Designing a minibinder for the ribonuclease P protein component

A tryptophan flanked by two arginines marks one patch on the protein component of ribonuclease P, the enzyme that trims precursor tRNAs. The rest of the site combines hydrophobic side chains on beta strands with positively charged helices and loops. Here an 87-residue helical minibinder is tried against it, one change at a time. All structures and outcomes are computed, and none has been checked by experiment.

The target sequence is: MRLARKFSMTRHAEFSTVRQHGQAKGGPYLVLSTLGDEKLPHHKAGVIVTRKVGNAVTRNRLRRRIHHIQAKHLDSIQGKRYIVTILRWRAPEATFEQLEHDWLKQARRLGILQPAAPPEHNPSSQP

The starting binder is: SLFAIADRMYDLAKAEMKGEDLSNVQSEKTENVLERVAEKVAKEEGMSKEEYGEAKFALLAYAYFGPESEAGKDAVKDLADLMAANQ

In silico complex, binder last:
Amino acid sequence: MRLARKFSMTRHAEFSTVRQHGQAKGGPYLVLSTLGDEKLPHHKAGVIVTRKVGNAVTRNRLRRRIHHIQAKHLDSIQGKRYIVTILRWRAPEATFEQLEHDWLKQARRLGILQPAAPPEHNPSSQP
Amino acid sequence: SLFAIADRMYDLAKAEMKGEDLSNVQSEKTENVLERVAEKVAKEEGMSKEEYGEAKFALLAYAYFGPESEAGKDAVKDLADLMAANQ
Repeated sequence: MRLARKFSMTRHAEFSTVRQHGQAKGGPYLVLSTLGDEKLPHHKAGVIVTRKVGNAVTRNRLRRRIHHIQAKHLDSIQGKRYIVTILRWRAPEATFEQLEHDWLKQARRLGILQPAAPPEHNPSSQP
Repeated sequence: SLFAIADRMYDLAKAEMKGEDLSNVQSEKTENVLERVAEKVAKEEGMSKEEYGEAKFALLAYAYFGPESEAGKDAVKDLADLMAANQ
């Protein structure tokens, strides 16, 4: 599933809002940042990947991978929030699975992901 | 100190932006300034390629999040740890 454009941050002002007040967690390939905003209709996500990371082909590949990760886990992303992914210089070295693992780990640390729904309780076989 | 290296990069980048917002890290002007400043300081400090990569990220983190932010400080600590390990 691809990330729909309605979930994309495209304005500098949106990135500036997150930078001033957001919380961030970093891993080997990326830093993830988030800020809640009750005025949002849903979450919005953005990617920061600069020329220090690679050429245009490499940067577009990384943006596409981050969008894919977010689309794949869309139902788990909770809240009315901005979510910014900043790629580190080693990001081109990562496999998709390594990027996904790093993204999910930081997202959990930031409370972005809904926990899996636990069983309501044990079935009637419980004593 | 190694925090002084990051502070110096940040101060140079602010000066080159001449009052324009350094936190707009995706603009071409900002990317050019951050790259030029990081390269200049990396040459002065004799940084390895890996150290230069970490320095560029530390400056990006300072520009976007601010030098007082947790993310900015973490990025600078990562650079400092790498440079100390290479001594």

Each mutant is made from, and compared with, the best design so far, called the reference.

The first change is N24F, in a binder loop. If it goes ahead, the reference is predicted to be roughly matched. Asparagine both hydrogen bonds to the target's H12 and rests against it, while phenylalanine only rests there. The hydrogen bond seems replaceable, and the starting design remains the reference.

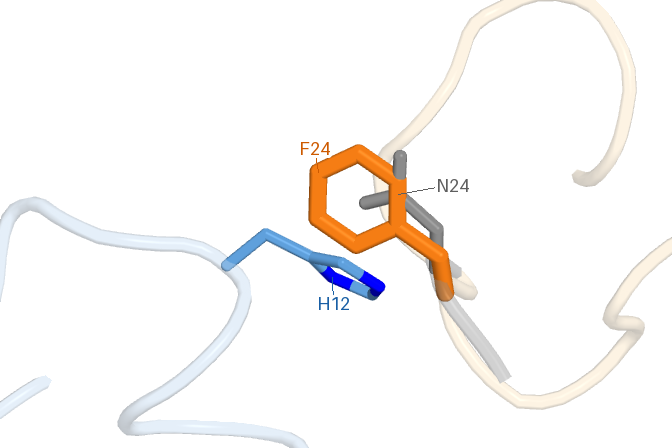
N24F beside the target's H12, with the old side chain gray, the new one orange and the target blue. Throughout, dashed lines are the polar contacts of just the one model drawn; some don't hold up in repeat predictions, and the text doesn't count them.

Modeling suggests that with A61L, in helix 3, the binder gains a great deal of affinity. Alanine has no steady contact, whereas leucine reaches the target's V31, probably filling a gap over the hydrophobic strands. Its neighbors adjust too: the binder's F57, L60 and F65 pick up the target's L87, T50 and R19, respectively, although F65 leaves V31 and the binder's D78 loses its salt bridge to the target's R88. This mutant becomes the reference.

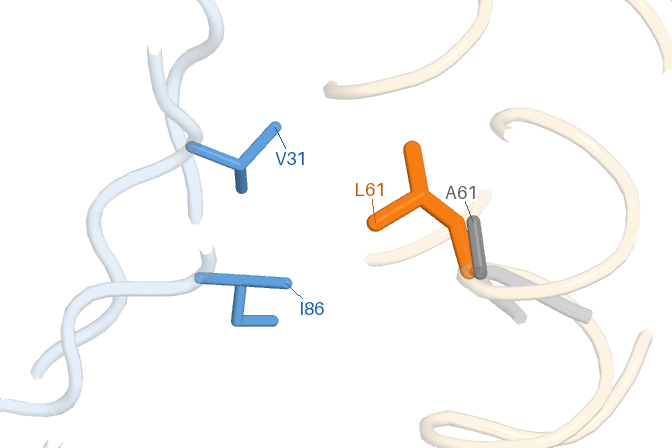
A61L with the target's V31 and I86.

N86E, at the end of helix 4, neither helps nor hurts predicted binding. Neither side chain holds a steady contact with the target, so the added charge has no evident partner. The change is left behind.

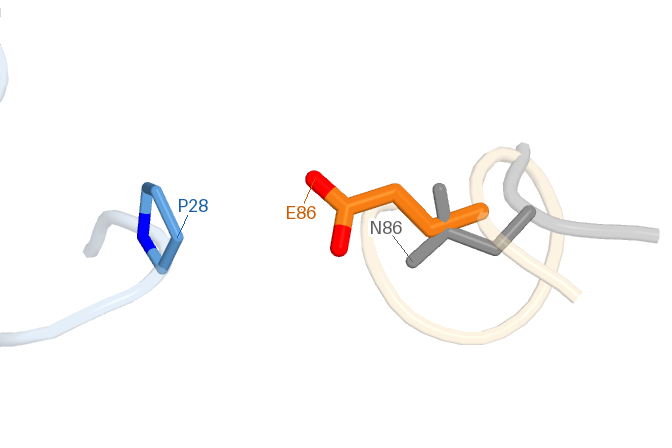
N86E with the target's P28.

By the model's reckoning, the L79E mutant is about as good a binder as the reference. This helix 4 leucine lies against the target's R88, and glutamate forms a salt bridge with it instead. Arginine offers both a hydrocarbon stem and a charged tip, so the trade may be an even one. Leucine stays.

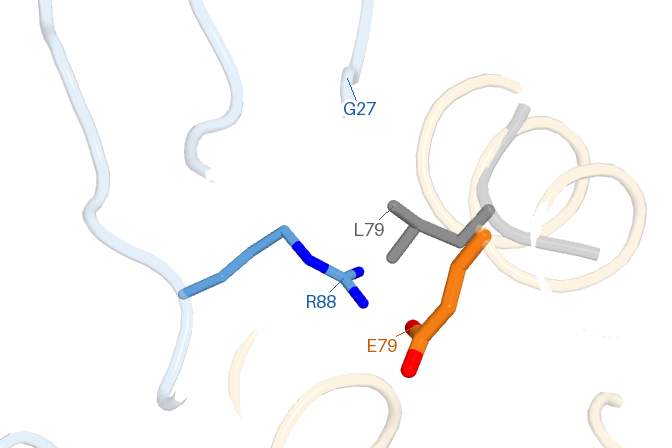
L79E with the target's G27 and R88.

Modeled in complex with the target, Y64N appears to be a far weaker binder. The tyrosine, in helix 3, lies across the target's R19, I48 and I86. With a small, polar asparagine there, the model cannot place the binder reliably, so no new contacts can be described. Losing the ring's broad surface is the likely cause.

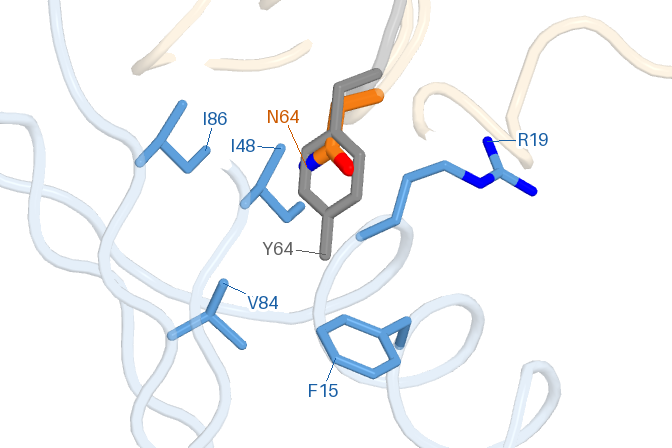
Y64N with the target's F15, R19, I48, V84 and I86.

With Y64M at the same position, the binder is expected to hold the target more loosely than the reference does. Methionine still meets the target's I48 and I86 but loses R19. The penalty is milder than for asparagine, suggesting that hydrophobic bulk does part of the job and tyrosine's larger ring and hydroxyl do more. Tyrosine stays.

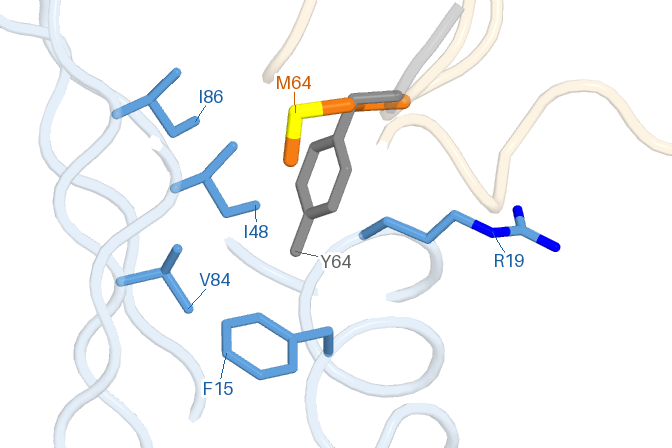
Y64M with the target's F15, R19, I48, V84 and I86.

If E50D is made in helix 3, the mutant should be about level with the reference, according to the model. Aspartate is shorter than glutamate but keeps the salt bridge to the target's R90, so reach does not seem limiting. The reference is unchanged.

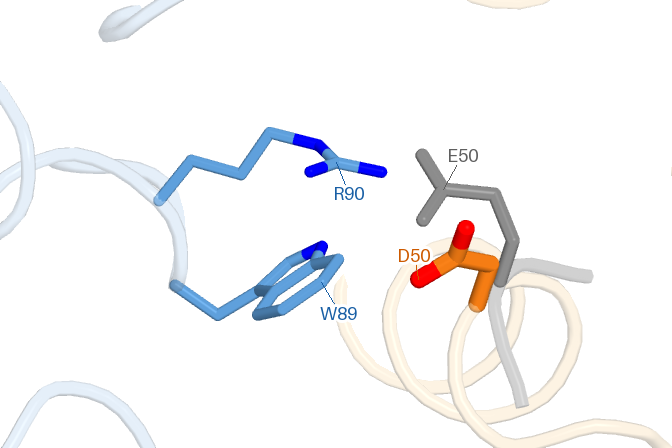
E50D with the target's W89 and R90.

Modeling indicates that E50Q costs the binder affinity. Glutamine only grazes the target's R90, where glutamate forms a salt bridge, and the binder's E54 loses its own bridge to that arginine. Since the shorter acid is tolerated and the similarly sized amide is not, charge appears to be what matters. Glutamate is kept.

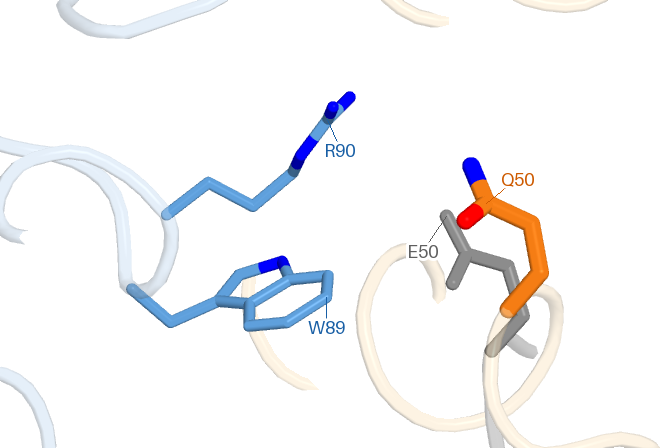
E50Q with the target's W89 and R90.

K56Y, also in helix 3, helps predicted binding. Both side chains lie against the target's K52, but with tyrosine present, that lysine also gains a salt bridge from the binder's E39, plus a hydrogen bond and packing from the binder's Y52. Removing a neighboring positive charge plausibly lets it settle in. The bridge from the binder's E54 to the target's R90 is lost, so that contact seems dispensable. The reference now carries A61L and K56Y.

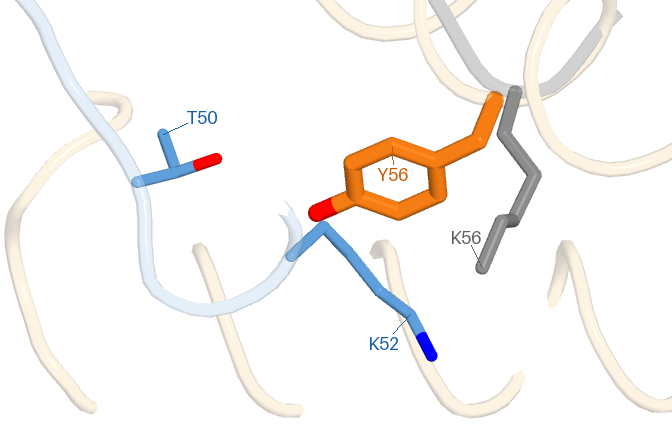
K56Y with the target's T50 and K52.

The model rates S69W a weaker binder than this new reference. The loop serine only brushes the target's R19, while tryptophan leans on the target's Q20. The contacts do not explain the decline, but they show that an added contact need not be a benefit. The change is dropped.

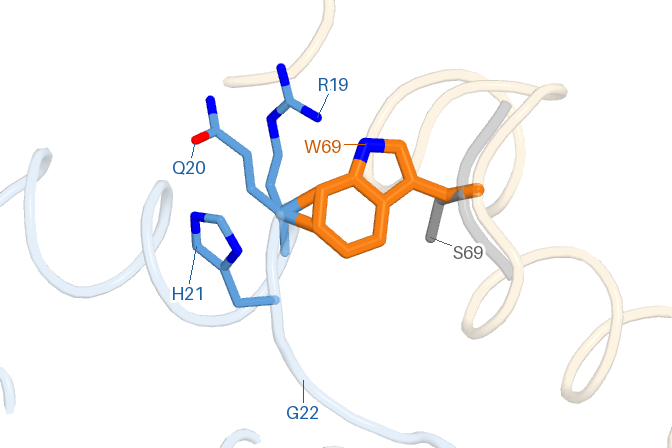
S69W with the target's R19, Q20, H21 and G22.

In the modeled complex, Q26P looks like a much weaker binder. Proline preserves this loop position's contact with the target's I48 but cannot make glutamine's hydrogen bond to the backbone of the target's V49, and it may also constrain the loop. Elsewhere, the target's K52 loses its salt bridge and hydrogen bond from the binder's E39 and Y52, and the binder's F57 leaves the target's L87. A hydrogen bond appears between the binder's Y56 and the target's T50, but glutamine stays.

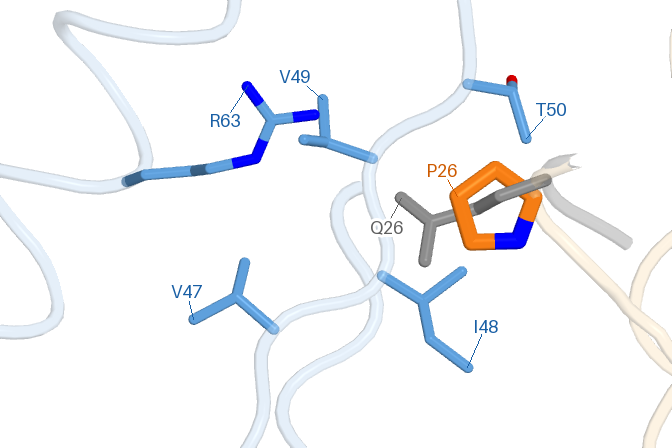
Q26P with the target's V47, I48, V49, T50 and R63.

With E51Q in place, the binder is predicted to bind much as before. This helix 3 position has no lasting target contact in either form, which probably explains why its charge can go while that of the neighboring E50 matters. The reference stands.

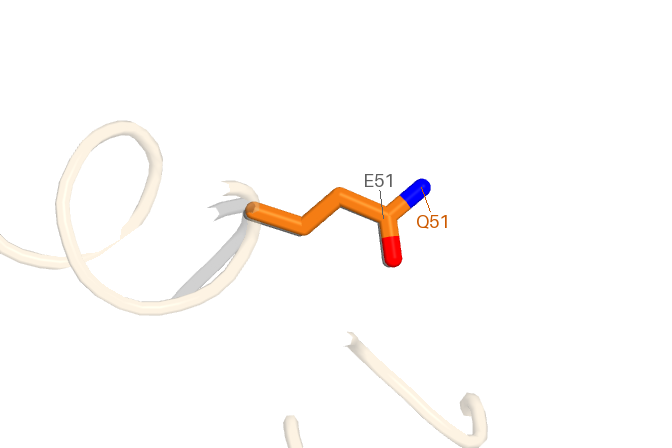
E51Q, with no target residue close enough to draw.

Should N32D be made in helix 2, the model expects the reference to be matched. A hydrogen bond to the target's R51 becomes a salt bridge. The contacts with the target's K52, L87 and T50 also shift just as they do in Q26P. Either the new bridge offsets those shifts or they cost little, which would place proline's penalty mainly in its own loop. N32D is not carried forward.

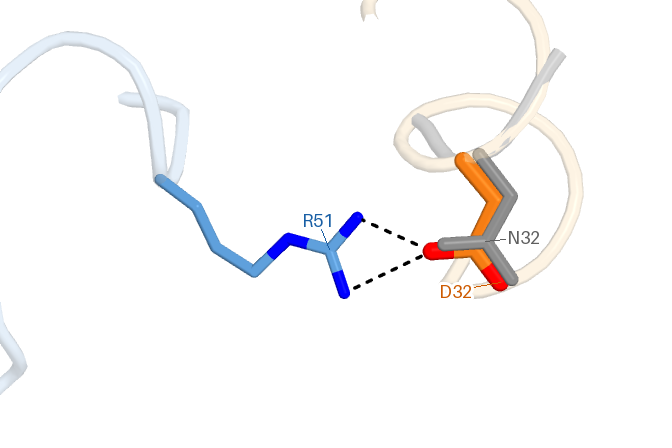
N32D with the target's R51.

Modeling suggests that the binder loses affinity with F65Y, in helix 3. Phenylalanine sits against the target's R19, A24, S33 and I86. Tyrosine adds a hydrogen bond to S33 but gives up A24, perhaps because the hydroxyl displaces the ring from a snug position. The shifts at the target's K52, L87 and T50 recur, though N32D shows that they need not mean a loss. Phenylalanine is kept.

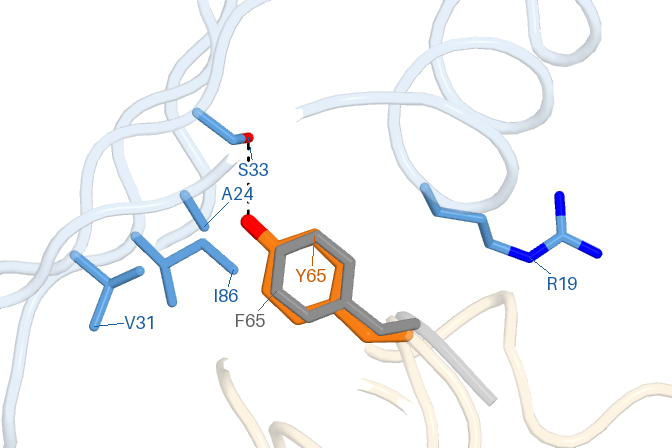
F65Y with the target's R19, A24, V31, S33 and I86.

Q26F, back in the loop before helix 2, hurts predicted binding. Phenylalanine keeps the contact with the target's I48 and adds one with its F15, but the hydrogen bond to the V49 backbone is gone. Two very different replacements lose that bond and both fare worse, which points to it as the reason for keeping glutamine.

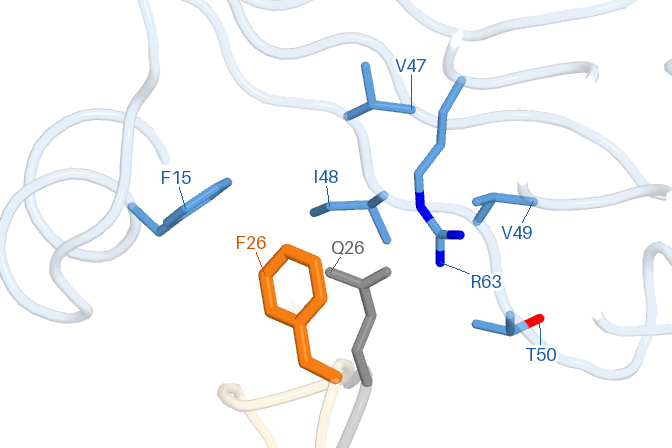
Q26F with the target's F15, V47, I48, V49, T50 and R63.

As the model sees it, E28N binds about as well as the reference. This helix 2 glutamate hardly reaches the target's R51, whereas asparagine hydrogen bonds to it. The new bond may simply balance the loss of a negative charge near the arginine. The reference stays as it is.

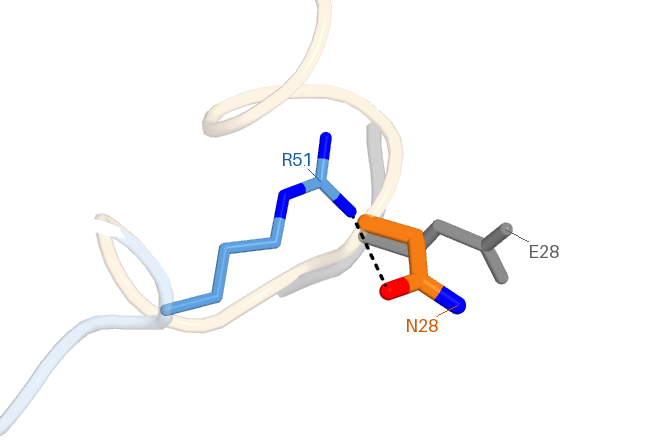
E28N with the target's R51.

Modeled on the target, E35I seems no different as a binder. Isoleucine gives up this helix 2 position's salt bridge with the target's R51 but still lies along R51 and K52. Covering their long stems may be as useful here as pairing charges. The change is not taken up.

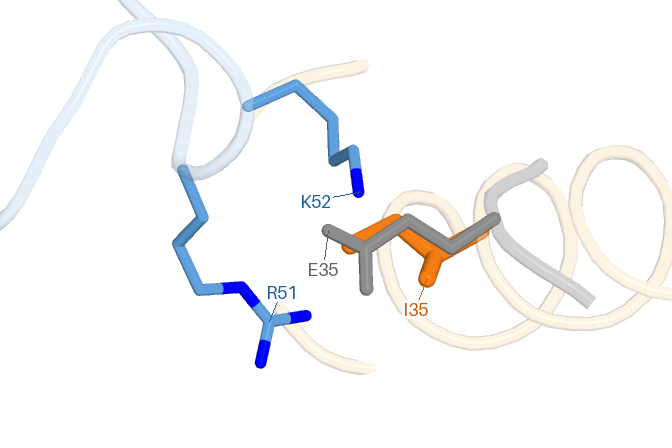
E35I with the target's R51 and K52.

Once D74E is introduced in helix 4, predicted binding stays about where it was. Aspartate just skims the target's A24, while the longer glutamate forms a salt bridge with the target's K25, and the binder's E54 regains its bridge to the target's R90. Such pairs may add little because they compete with water. Aspartate remains.

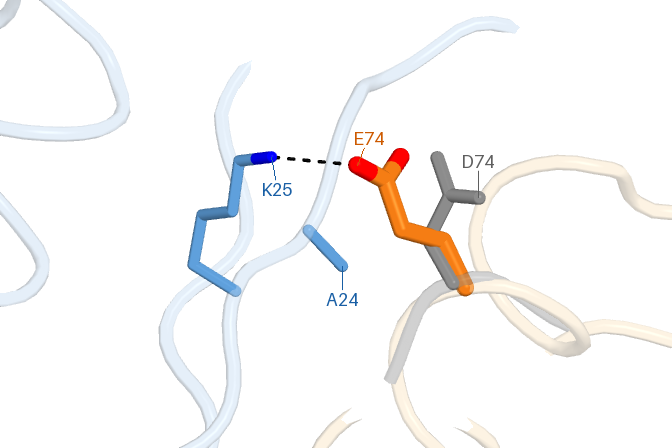
D74E with the target's A24 and K25.

If F57M goes ahead in helix 3, the mutant is expected to run even with the reference. Methionine keeps the ring's contacts with the target's V31, I86 and R88 but misses L87, and the binder's A75 loses touch with V31. A flexible hydrophobic chain apparently serves here, though it offers no advantage.

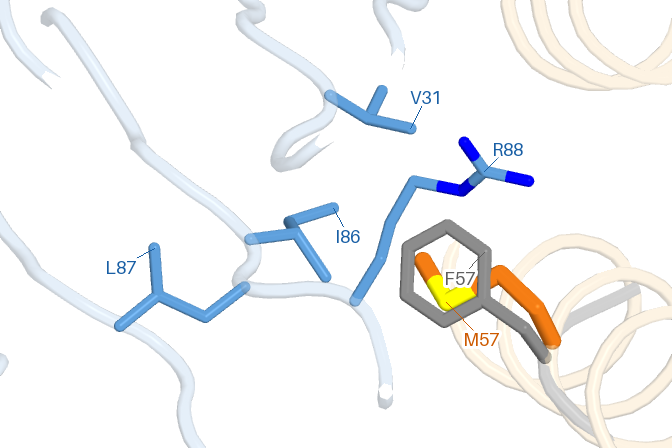
F57M with the target's V31, I86, L87 and R88.

The best design overall is the starting binder with A61L and K56Y. It is predicted to bind far better than the start, and its interface is modeled with confidence.

Its sequence is: SLFAIADRMYDLAKAEMKGEDLSNVQSEKTENVLERVAEKVAKEEGMSKEEYGEAYFALLLYAYFGPESEAGKDAVKDLADLMAANQ

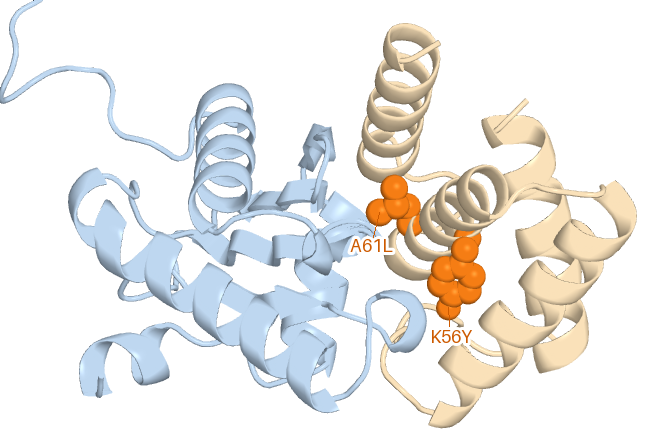
The final complex, with the target pale blue, the binder pale orange and the side chains changed by A61L and K56Y as orange spheres.

For this target, the predictions favor a helix that lays large hydrophobic side chains over the strand residues V31, I48 and I86. On the binder, that means leucine rather than alanine at 61, tyrosine at 64, phenylalanine at 65, and either phenylalanine or methionine at 57. Around this center, they favor glutamine at 26 to hydrogen bond to the target's V49 backbone, an acid of either length at 50 for the target's R90, and tyrosine rather than lysine at 56, beside the target's K52.

They argue against shrinking the binder's Y64, adding a hydroxyl to its F65, neutralizing its E50, replacing its Q26 with a residue that cannot make the hydrogen bond, or putting tryptophan at 69. Although the site is rich in positive charge, new salt bridges from binder positions 32, 74 and 79 bring no predicted gain. The modeled improvements come from covering the hydrophobic strands more fully and giving the target's K52 a more suitable neighbor.